Interviewer: The target is a bacterial flavin reductase like domain-containing protein.

Target sequence: MSPVAAGDLRRVAGRFPTGVTVVTATAAGRPCGLTVSSFTSVSLEPPLVLVCIARTARAYACFEAAQKFAVNVLADDQEAVARLFASLSEDKFRGLAYRPSPAGHPLLEGVHAWLDCETAARYEAGTHTVYLARVTDLGAGSGRPLLFYRSAYARLGGVAPR

Starting minibinder sequence: HEMTLEEIAELVADRFLRRLRSSPDPSFEDRLRRSSPRSPNLAIADRLYRAFEEEMRELGEDPDATFDADDFDLDDMQEMFQIFERLVYERLRR

Modelled complex:
């Protein structure tokens, strides 16, 4: 049997739609953030989630140093925010509305939901590090979530009035 | 053979820059030149990413393309976009 080609895995895995998050933290007194789609709820008791962060991401060192972060689940009117946190900008927070979470991490205004997290374990897994984290606080906003599917940002379409 | 994310991003950047030379947008170009990869504003990042997405799609529709523009996950798109950004800013600063 031939080994699984990276291109085939990429194509097949892309058939699984996701939400979109911006993961934020504060390290050395400065905020950092990165757009991430690899968020998963793991357990309710204890309350665990995970995110996967590419080790080549500029923000990676921030998450390694902080070992705490917030997950900002983006609303469907926040595509521009997702694109900003995907960019090279080193000052992504200038001119952006946000407030500190209970644990002191940036919470972006208008998000669909948010979670404060403390890293409980980390696993280096190929190109990424998996952060398994305990949820210490959370909240829900209104609106509808931003989606990502097959290389594009997307919105919920099938629940809208006809 | 299969192109790397860097090779794809370089082709996309070259394509975008050629399009910009043949169909200039002075208002947008001025804003890009005054911006830098260190500090683009929200509107510039959004518009530049949308341009990147369009060039990716068009390049992937080429019959000779060795990749499908719809196959990349968010991390791949982010990596390619940042290479694209770097190249665009470097070329426009000259």
């Amino acid at each position: 049997m031939s080994p699984v080609a990276a291109g085939d895995l990429r194509r097949v895995a892309g058939r699984f739609p996701t939400g979109v998050t911006v993961v934020t933290a504060t390290a050395a007194g400065r905020p950092c953030g990165l757009t991430v789609s690899s968020f998963t709820s793991v357990s309710l008791e204890p309350p665990l989630v995970l995110v996967c962060i590419a080790r080549t991401a500029r923000a990676y060192a921030c998450f390694e140093a902080a070992q705490k972060f917030a997950v900002n689940v983006l609303a469907d009117d926040q595509e521009a925010v997702a694109r900003l946190f995907a960019s090279l900008s080193e000052d992504k927070f200038r001119g952006l509305a946000y407030r500190p979470s209970p644990a002191g991490h940036p919470l972006l205004e208008g998000v669909h939901a948010w979670l404060d997290c403390e890293t409980a374990a980390r696993y280096e897994a190929g190109t990424h590090t998996v952060y398994l984290a305990r949820v210490t606080d959370l909240g829900a906003g209104s609106g509808r979530p931003l989606l990502f599917y097959r290389s594009a940002y997307a919105r919920l379409g099938g629940v809208a009035p006809r | 053979h299969e192109m790397t994310l860097e090779e794809i991003a370089e082709l996309v950047a070259d394509r975008f820059l050629r399009r910009l030379r043949s169909s200039p947008d002075p208002s947008f170009e001025d804003r890009l030149r005054r911006s830098s990869p260190r500090s683009p504003n929200l509107a510039i990042a959004d518009r530049l990413y949308r341009a990147f997405e369009e060039e990716m799609r068009e390049l992937g529709e080429d019959p000779d393309a060795t990749f499908d523009a719809d196959d990349f996950d968010l991390d791949d798109m982010q990596e390619m976009f940042q290479i694209f950004e770097r190249l665009v800013y470097e070329r426009l600063r000259r």

Designer: All structures and binding effects here are model predictions, and experiments might show something different.

Interviewer: The first round is D71T. The binder's D71, in a loop, rests against target R11 and hydrogen-bonds through its backbone to target S151. True or false: the variant is predicted to outperform the starting design, our baseline.

Designer: False, the two are predicted to roughly tie. Threonine touches target R10 and R11 and keeps the bond to S151. That bond may matter more than the negative charge. We keep D71.

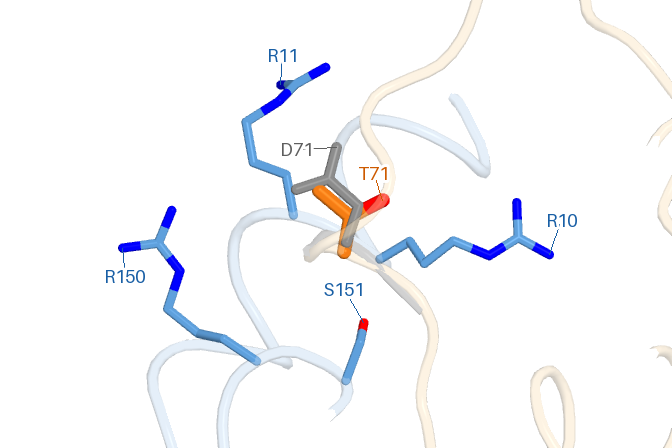
D71T near target R10, R11, R150 and S151, with the old side chain in gray, the new one in orange and target residues in blue. Each close-up shows one of several predicted models, with close polar atoms joined by dashes; the text goes by what most predictions agree on, which may be fewer bonds.

Interviewer: Take that same aspartate, with its backbone bond to target S151. Does D71P improve predicted binding?

Designer: No, it makes it worse. Proline also touches target R10 and R11, but the S151 bond disappears. Proline has no backbone NH and restricts a loop's shape, either of which could be responsible.

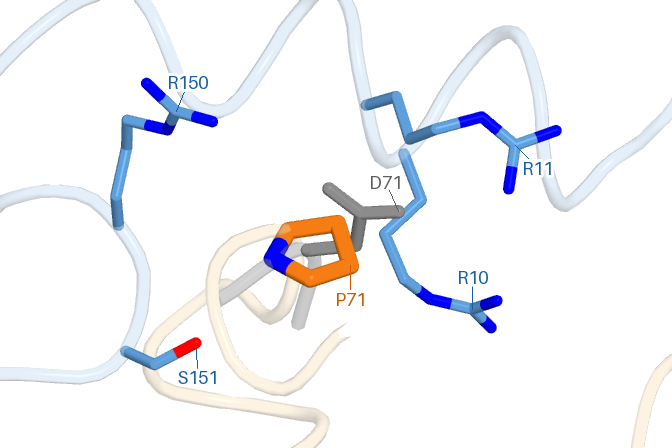
D71P beside target R10, R11, R150 and S151.

Interviewer: Next is E53K/L74K. Binder E53, in helix 3, forms a salt bridge with target R83. Binder L74, in helix 4, nestles against target V20, T35, S37 and F148. Is affinity predicted to fall or rise?

Designer: It is predicted to fall sharply, and the binder can no longer be placed reliably. One lysine would face a like charge at R83, and the other would bring charge into a largely nonpolar patch. Either could be to blame.

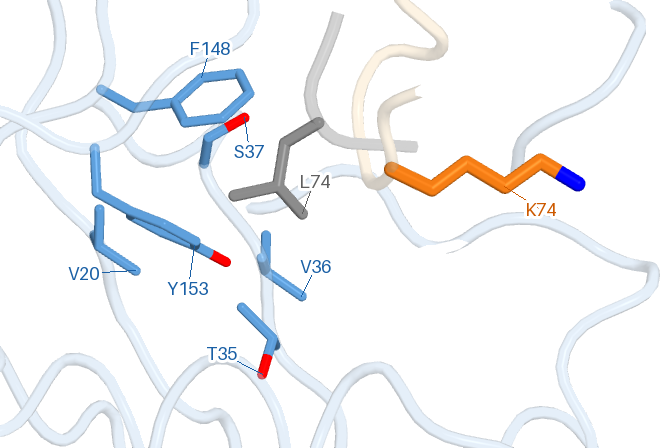
L74K with target V20, T35, S37 and F148.

Interviewer: In helix 4, binder F81 lies against target A86 and S87. Binder E85 contacts target S87 and L88, hydrogen-bonding to the L88 backbone. Assess whether F81R/E85Q damages predicted binding.

Designer: It does, severely, leaving no trustworthy bound arrangement to inspect. Trading an aromatic ring for arginine and removing an acid makes this face more positive, which may sit badly near target R83. I can't separate the two effects.

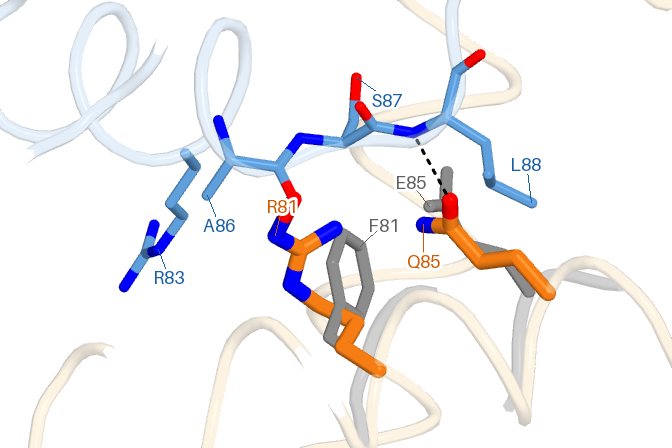
F81R/E85Q near target R83, A86, S87 and L88.

Interviewer: Binder L5, in helix 1, only grazes target R10, while binder L42, in helix 3, sits against target A80 and L84. True or false: L5H/L42A would beat the baseline in predicted binding.

Designer: False, it would underperform. Histidine hydrogen-bonds to R10, and binder E2 bonds to the backbone of target G7, but alanine reaches only L84. Binder D76 also loses its salt bridge with R10, and binder Q82 lets go of target S87. Reduced nonpolar contact is a plausible cause, though the histidine could contribute.

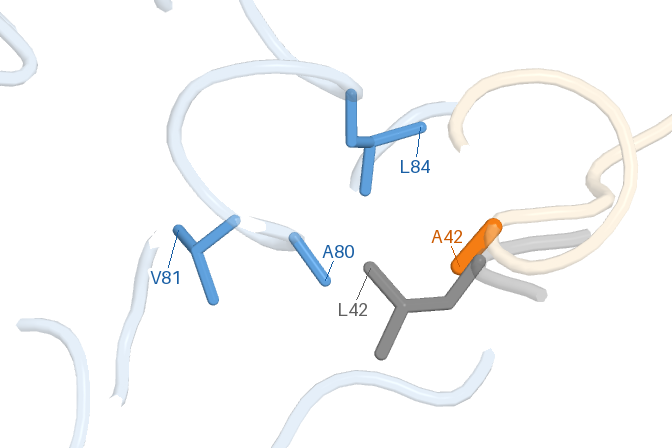
L42A facing target A80, V81 and L84.

Interviewer: Binder Q78, in helix 4, hydrogen-bonds to the backbone of target T35 and touches target A86. Does Q78Y improve binding in the model?

Designer: No, modelled binding gets much worse. Tyrosine touches T35 and A86 and bonds to target Y153 and the backbone of target A82, but the T35 backbone bond goes. Nearby, binder F81 loses A86 and binder Q82 loses target S87. The ring probably takes too much room and disturbs the seating of the helix, despite its own new contacts.

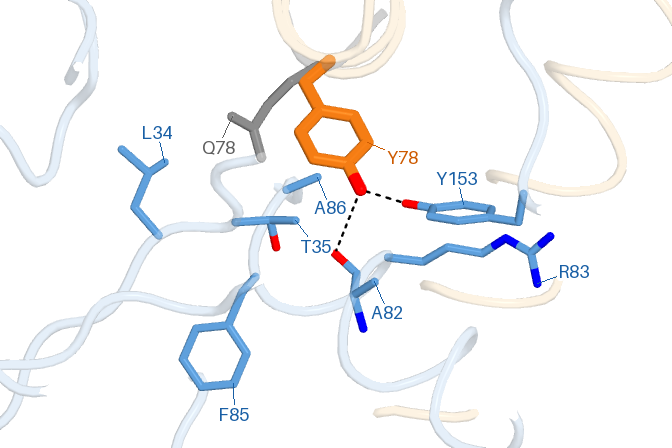
Q78Y among target T35, A82, A86 and Y153.

Interviewer: Now Y49Q/D71Q. Binder Y49, in helix 3, leans on target R83 and Y153, and binder D71 has its contacts with target R11 and S151. Does the variant lose or gain predicted affinity?

Designer: It loses predicted affinity. Binder Q49 stays against R83 and bonds to its backbone, but gives up Y153. Binder Q71 only brushes the target, without the S151 bond, and binder F81 slips off target A86. Losing the ring, loosening the loop, or both could account for it.

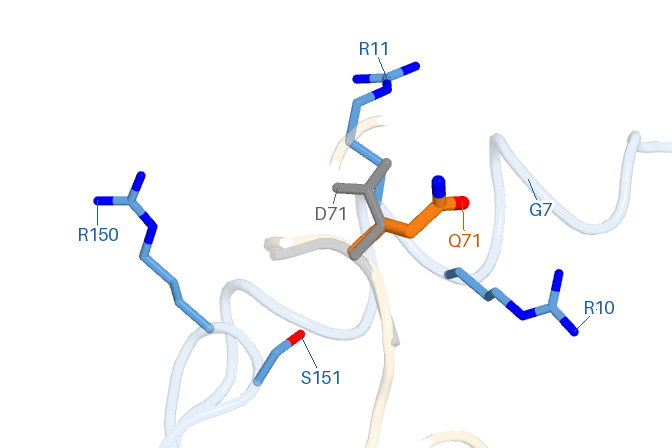
D71Q near target G7, R10, R11 and S151.

Interviewer: Binder P40 lies in the loop before helix 3, touching target S89. Assess whether P40L harms computed binding.

Designer: It doesn't; computed binding improves. The backbone of L40 now hydrogen-bonds to S89, although binder Q82 loses its bond to the backbone of target S87. Replacing proline frees a backbone NH and relaxes the loop, which may matter more than the leucine side chain itself. P40L joins the baseline.

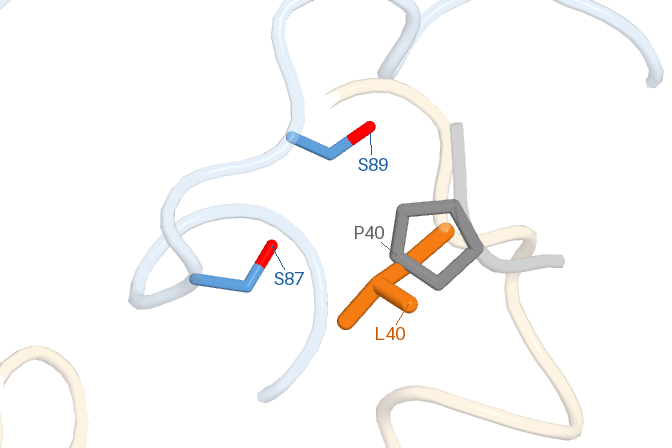
P40L beside target S87 and S89.

Interviewer: In the loop before helix 4, binder D70 touches target R150 and binder F72 touches target R10. Both bond to target S151 through their backbones. True or false: D70E/F72Y is expected to outperform the baseline.

Designer: False, the expected result is about a tie. Glutamate makes a salt bridge with R150, and tyrosine keeps the R10 contact. Both still bond to S151, though position 72 loses its link to that residue's backbone. Binder L42 also reaches target L96. Acid for acid and ring for ring seem tolerable, but we carry neither forward.

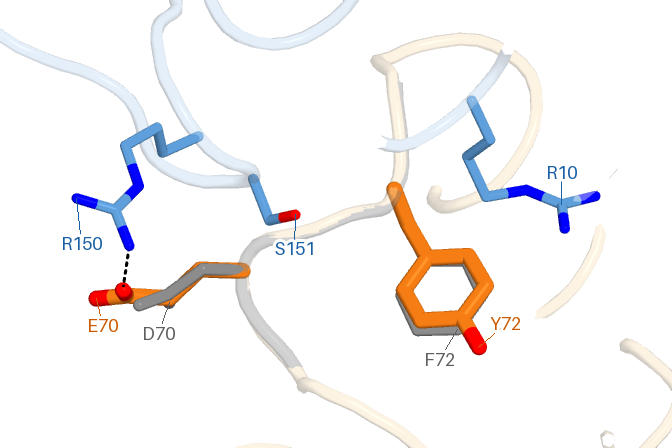
D70E/F72Y with target R10, R150 and S151.

Interviewer: Binder L11, in helix 1, has no consistent contact with the target. Does L11G improve predicted binding?

Designer: No, it's roughly neutral. Glycine makes no lasting contact either, and a salt bridge from binder D68 to target R150 disappears without evident cost. Glycine generally destabilizes helices, so this tie is no assurance about folding. L11 stays.

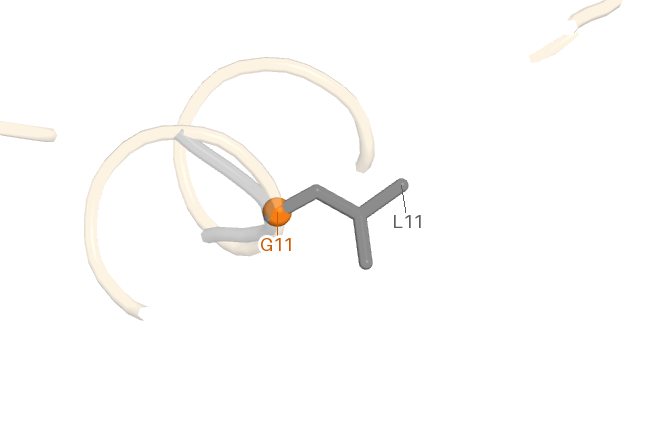
L11G, with no target residue near enough to show.

Interviewer: Binder R38, in a loop, lies against target E90, with a salt bridge and a hydrogen bond between their backbones. Does R38E lose or gain affinity in the predictions?

Designer: Neither, so the baseline stands. Glutamate still touches E90 but loses both bonds, while binder P37 gains contact with target L88. The lost bonds don't explain a tie; perhaps this loop adjusts easily.

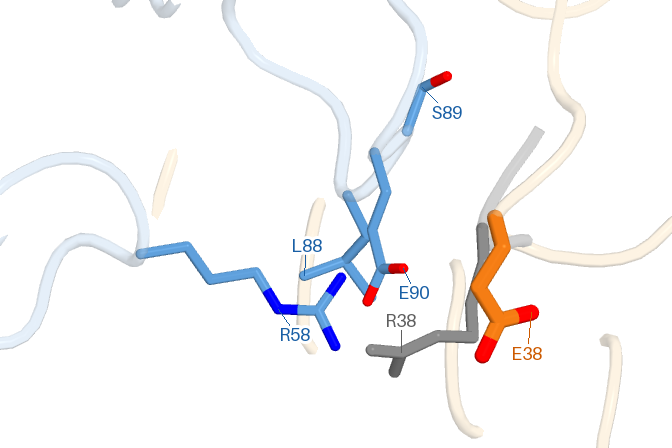
R38E near target R58, L88, S89 and E90.

Interviewer: Consider D70E alone, at the binder aspartate that touches target R150 and bonds to target S151. Assess whether it damages predicted binding.

Designer: It doesn't; predicted binding holds steady. The longer acid again forms a salt bridge with R150 and keeps the backbone bond to S151, so that bridge apparently adds little. We keep aspartate. The earlier tie now suggests that F72Y is close to neutral too.

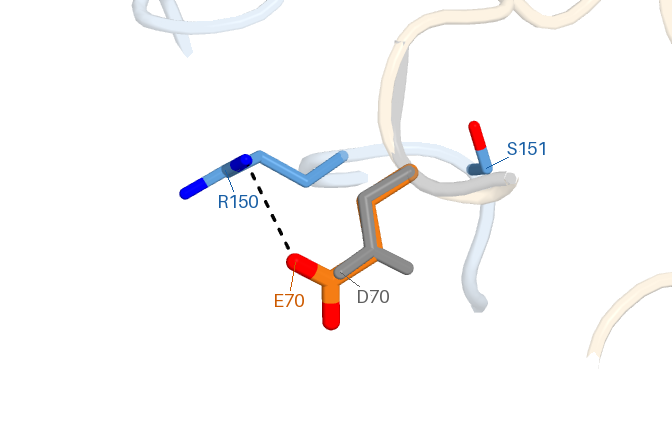
D70E beside target R150 and S151.

Interviewer: Next, L74Y/Q82W. Binder L74 occupies the patch at target V20, T35, S37 and F148. Binder Q82, further along helix 4, touches target S87 and L88 and bonds to the backbone of target A86. True or false: the variant would surpass the baseline in modelled binding.

Designer: False, it would fall short. Tyrosine gains a hydrogen bond to target Y153 but loses V20, while tryptophan keeps the glutamine's contacts and adds target A57. Binder L40 gains contact with target S89, but binder D68 and D71 lose their bonds to target R150 and S151. The extra bulk may displace that loop, though I can't say which ring is responsible.

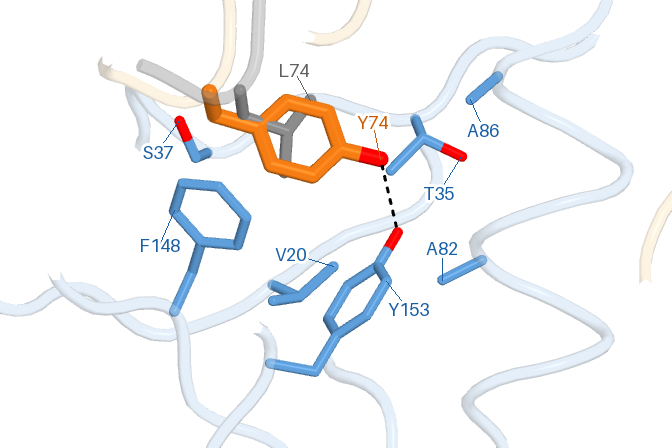
L74Y among target V20, T35, S37, F148 and Y153.

Interviewer: Binder R86, in helix 4, just skims target L88. Does R86Q improve computed binding?

Designer: No, it's about neutral. Glutamine is equally peripheral, so the positive charge seems to matter little. The baseline is unchanged.

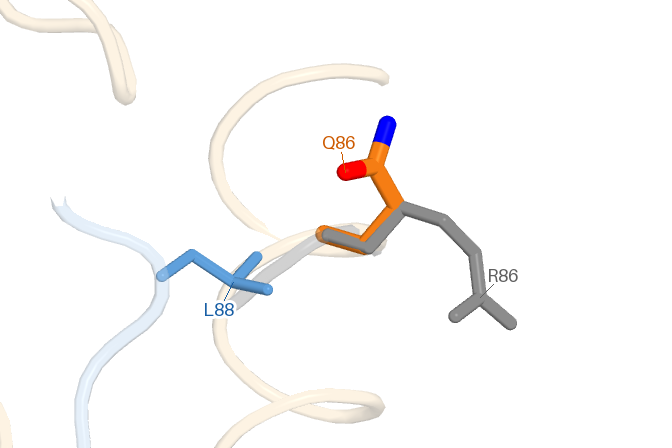
R86Q near target L88.

Interviewer: Binder D73, just before helix 4, makes only glancing contact with target F148. Is D73G predicted to lose or gain affinity?

Designer: The prediction shows neither loss nor gain. Glycine's contact is just as faint, suggesting that this side chain does little at the interface. We retain D73.

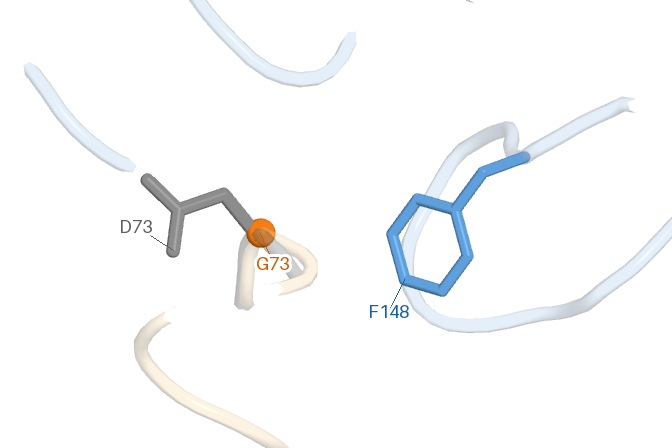
D73G near target F148.

Interviewer: Binder L5 brushes target R10, and binder D46, in helix 3, touches target A80 and forms a salt bridge with target R83. Assess whether L5M/D46Y damages binding in the model.

Designer: It does; modelled binding suffers badly. Methionine remains marginal. Tyrosine lies against A80 and R83 but cannot form the salt bridge, and binder D68 loses its bridge to target R150. I suspect D46Y most, since it removes a countercharge for R83, but this round doesn't isolate it.

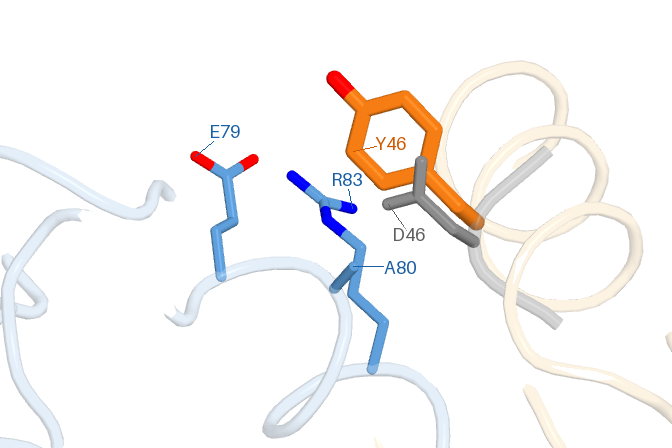
D46Y with target E79, A80 and R83.

Interviewer: Binder M56, in helix 3, has no sustained target contact, and binder R86 is at the fringe of target L88. True or false: M56F/R86V is predicted to outperform the baseline.

Designer: True, it is predicted to bind better, and both replacements enter the baseline. Phenylalanine stays off the interface and valine only skims L88. Target R150 switches its salt bridge from binder D68 to D70, but the contacts don't really explain the gain. Altered packing within the binder is possible, and neither replacement can take sole credit.

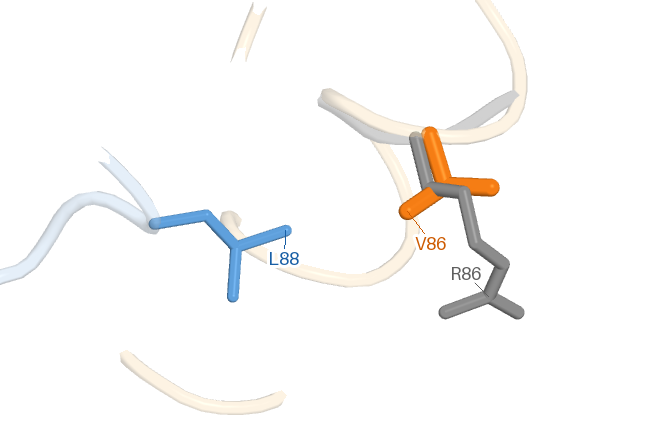
R86V near target L88.

Interviewer: Binder F72 rests against target R10, and its backbone bonds to target S151. Does F72I improve predicted binding?

Designer: No, it weakens it. Isoleucine keeps some bonding to S151, but loses R10 and the link between backbones. Binder D70 loses its S151 bond and binder D71 its R10 contact. Binder L74 trades target V20 for Y153, and binder Q78 gains contact with target T35. Since tyrosine seemed tolerated, a flat ring against the arginine probably helps position this loop. F72 stays.

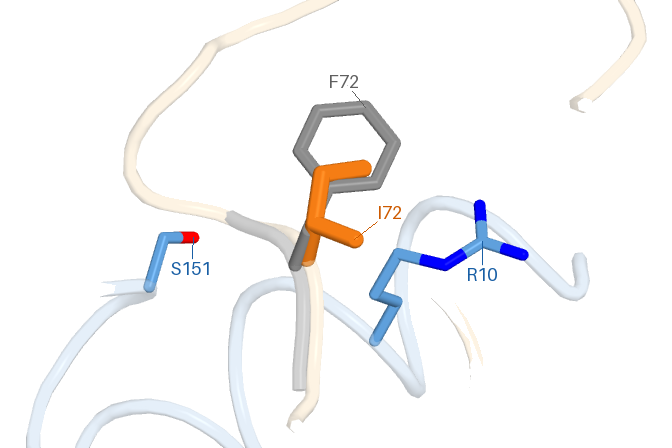
F72I beside target R10 and S151.

Interviewer: Which design comes out best overall?

Designer: The one carrying P40L/M56F/R86V. It is predicted to bind far better than the starting design, with a confidently modelled interface.

Its sequence is: HEMTLEEIAELVADRFLRRLRSSPDPSFEDRLRRSSPRSLNLAIADRLYRAFEEEFRELGEDPDATFDADDFDLDDMQEMFQIFEVLVYERLRR

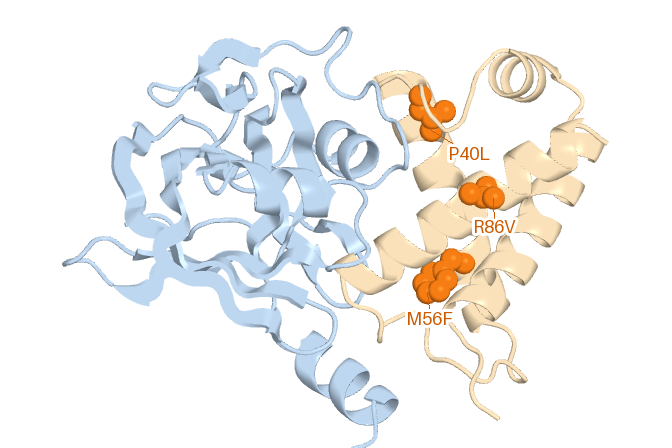
The final complex, with the target in pale blue, the binder in pale orange and side chains that differ from the start as orange spheres.

Interviewer: What does this target want from a binder?

Designer: On binder helix 3, the predictions favor acids at 46 and 53 for target R83, an aromatic at 49 against target R83 and Y153, and leucine at 42 on the nonpolar patch around target A80 and L84. On helix 4, they favor leucine at 74 against target V20 and F148, a slim glutamine at 78, and F81, Q82 and E85 along target S87 and L88. Apart from position 78, these preferences rest on paired replacements, so each is tentative.

In the loops, they favor a binder backbone that can hydrogen-bond to the target: position 40 to S89, and positions 69 to 72 to S151, supported by a ring at 72 against target R10. Binder positions 11, 38, 73 and 86 look more forgiving, and 70 accepts either acid.

The predictions argue against proline at 40 or 71, isoleucine at 72 and tyrosine at 78. Less certainly, they discourage removing the acids facing target R83, or adding positive charge or bulk to the contact face of helix 4.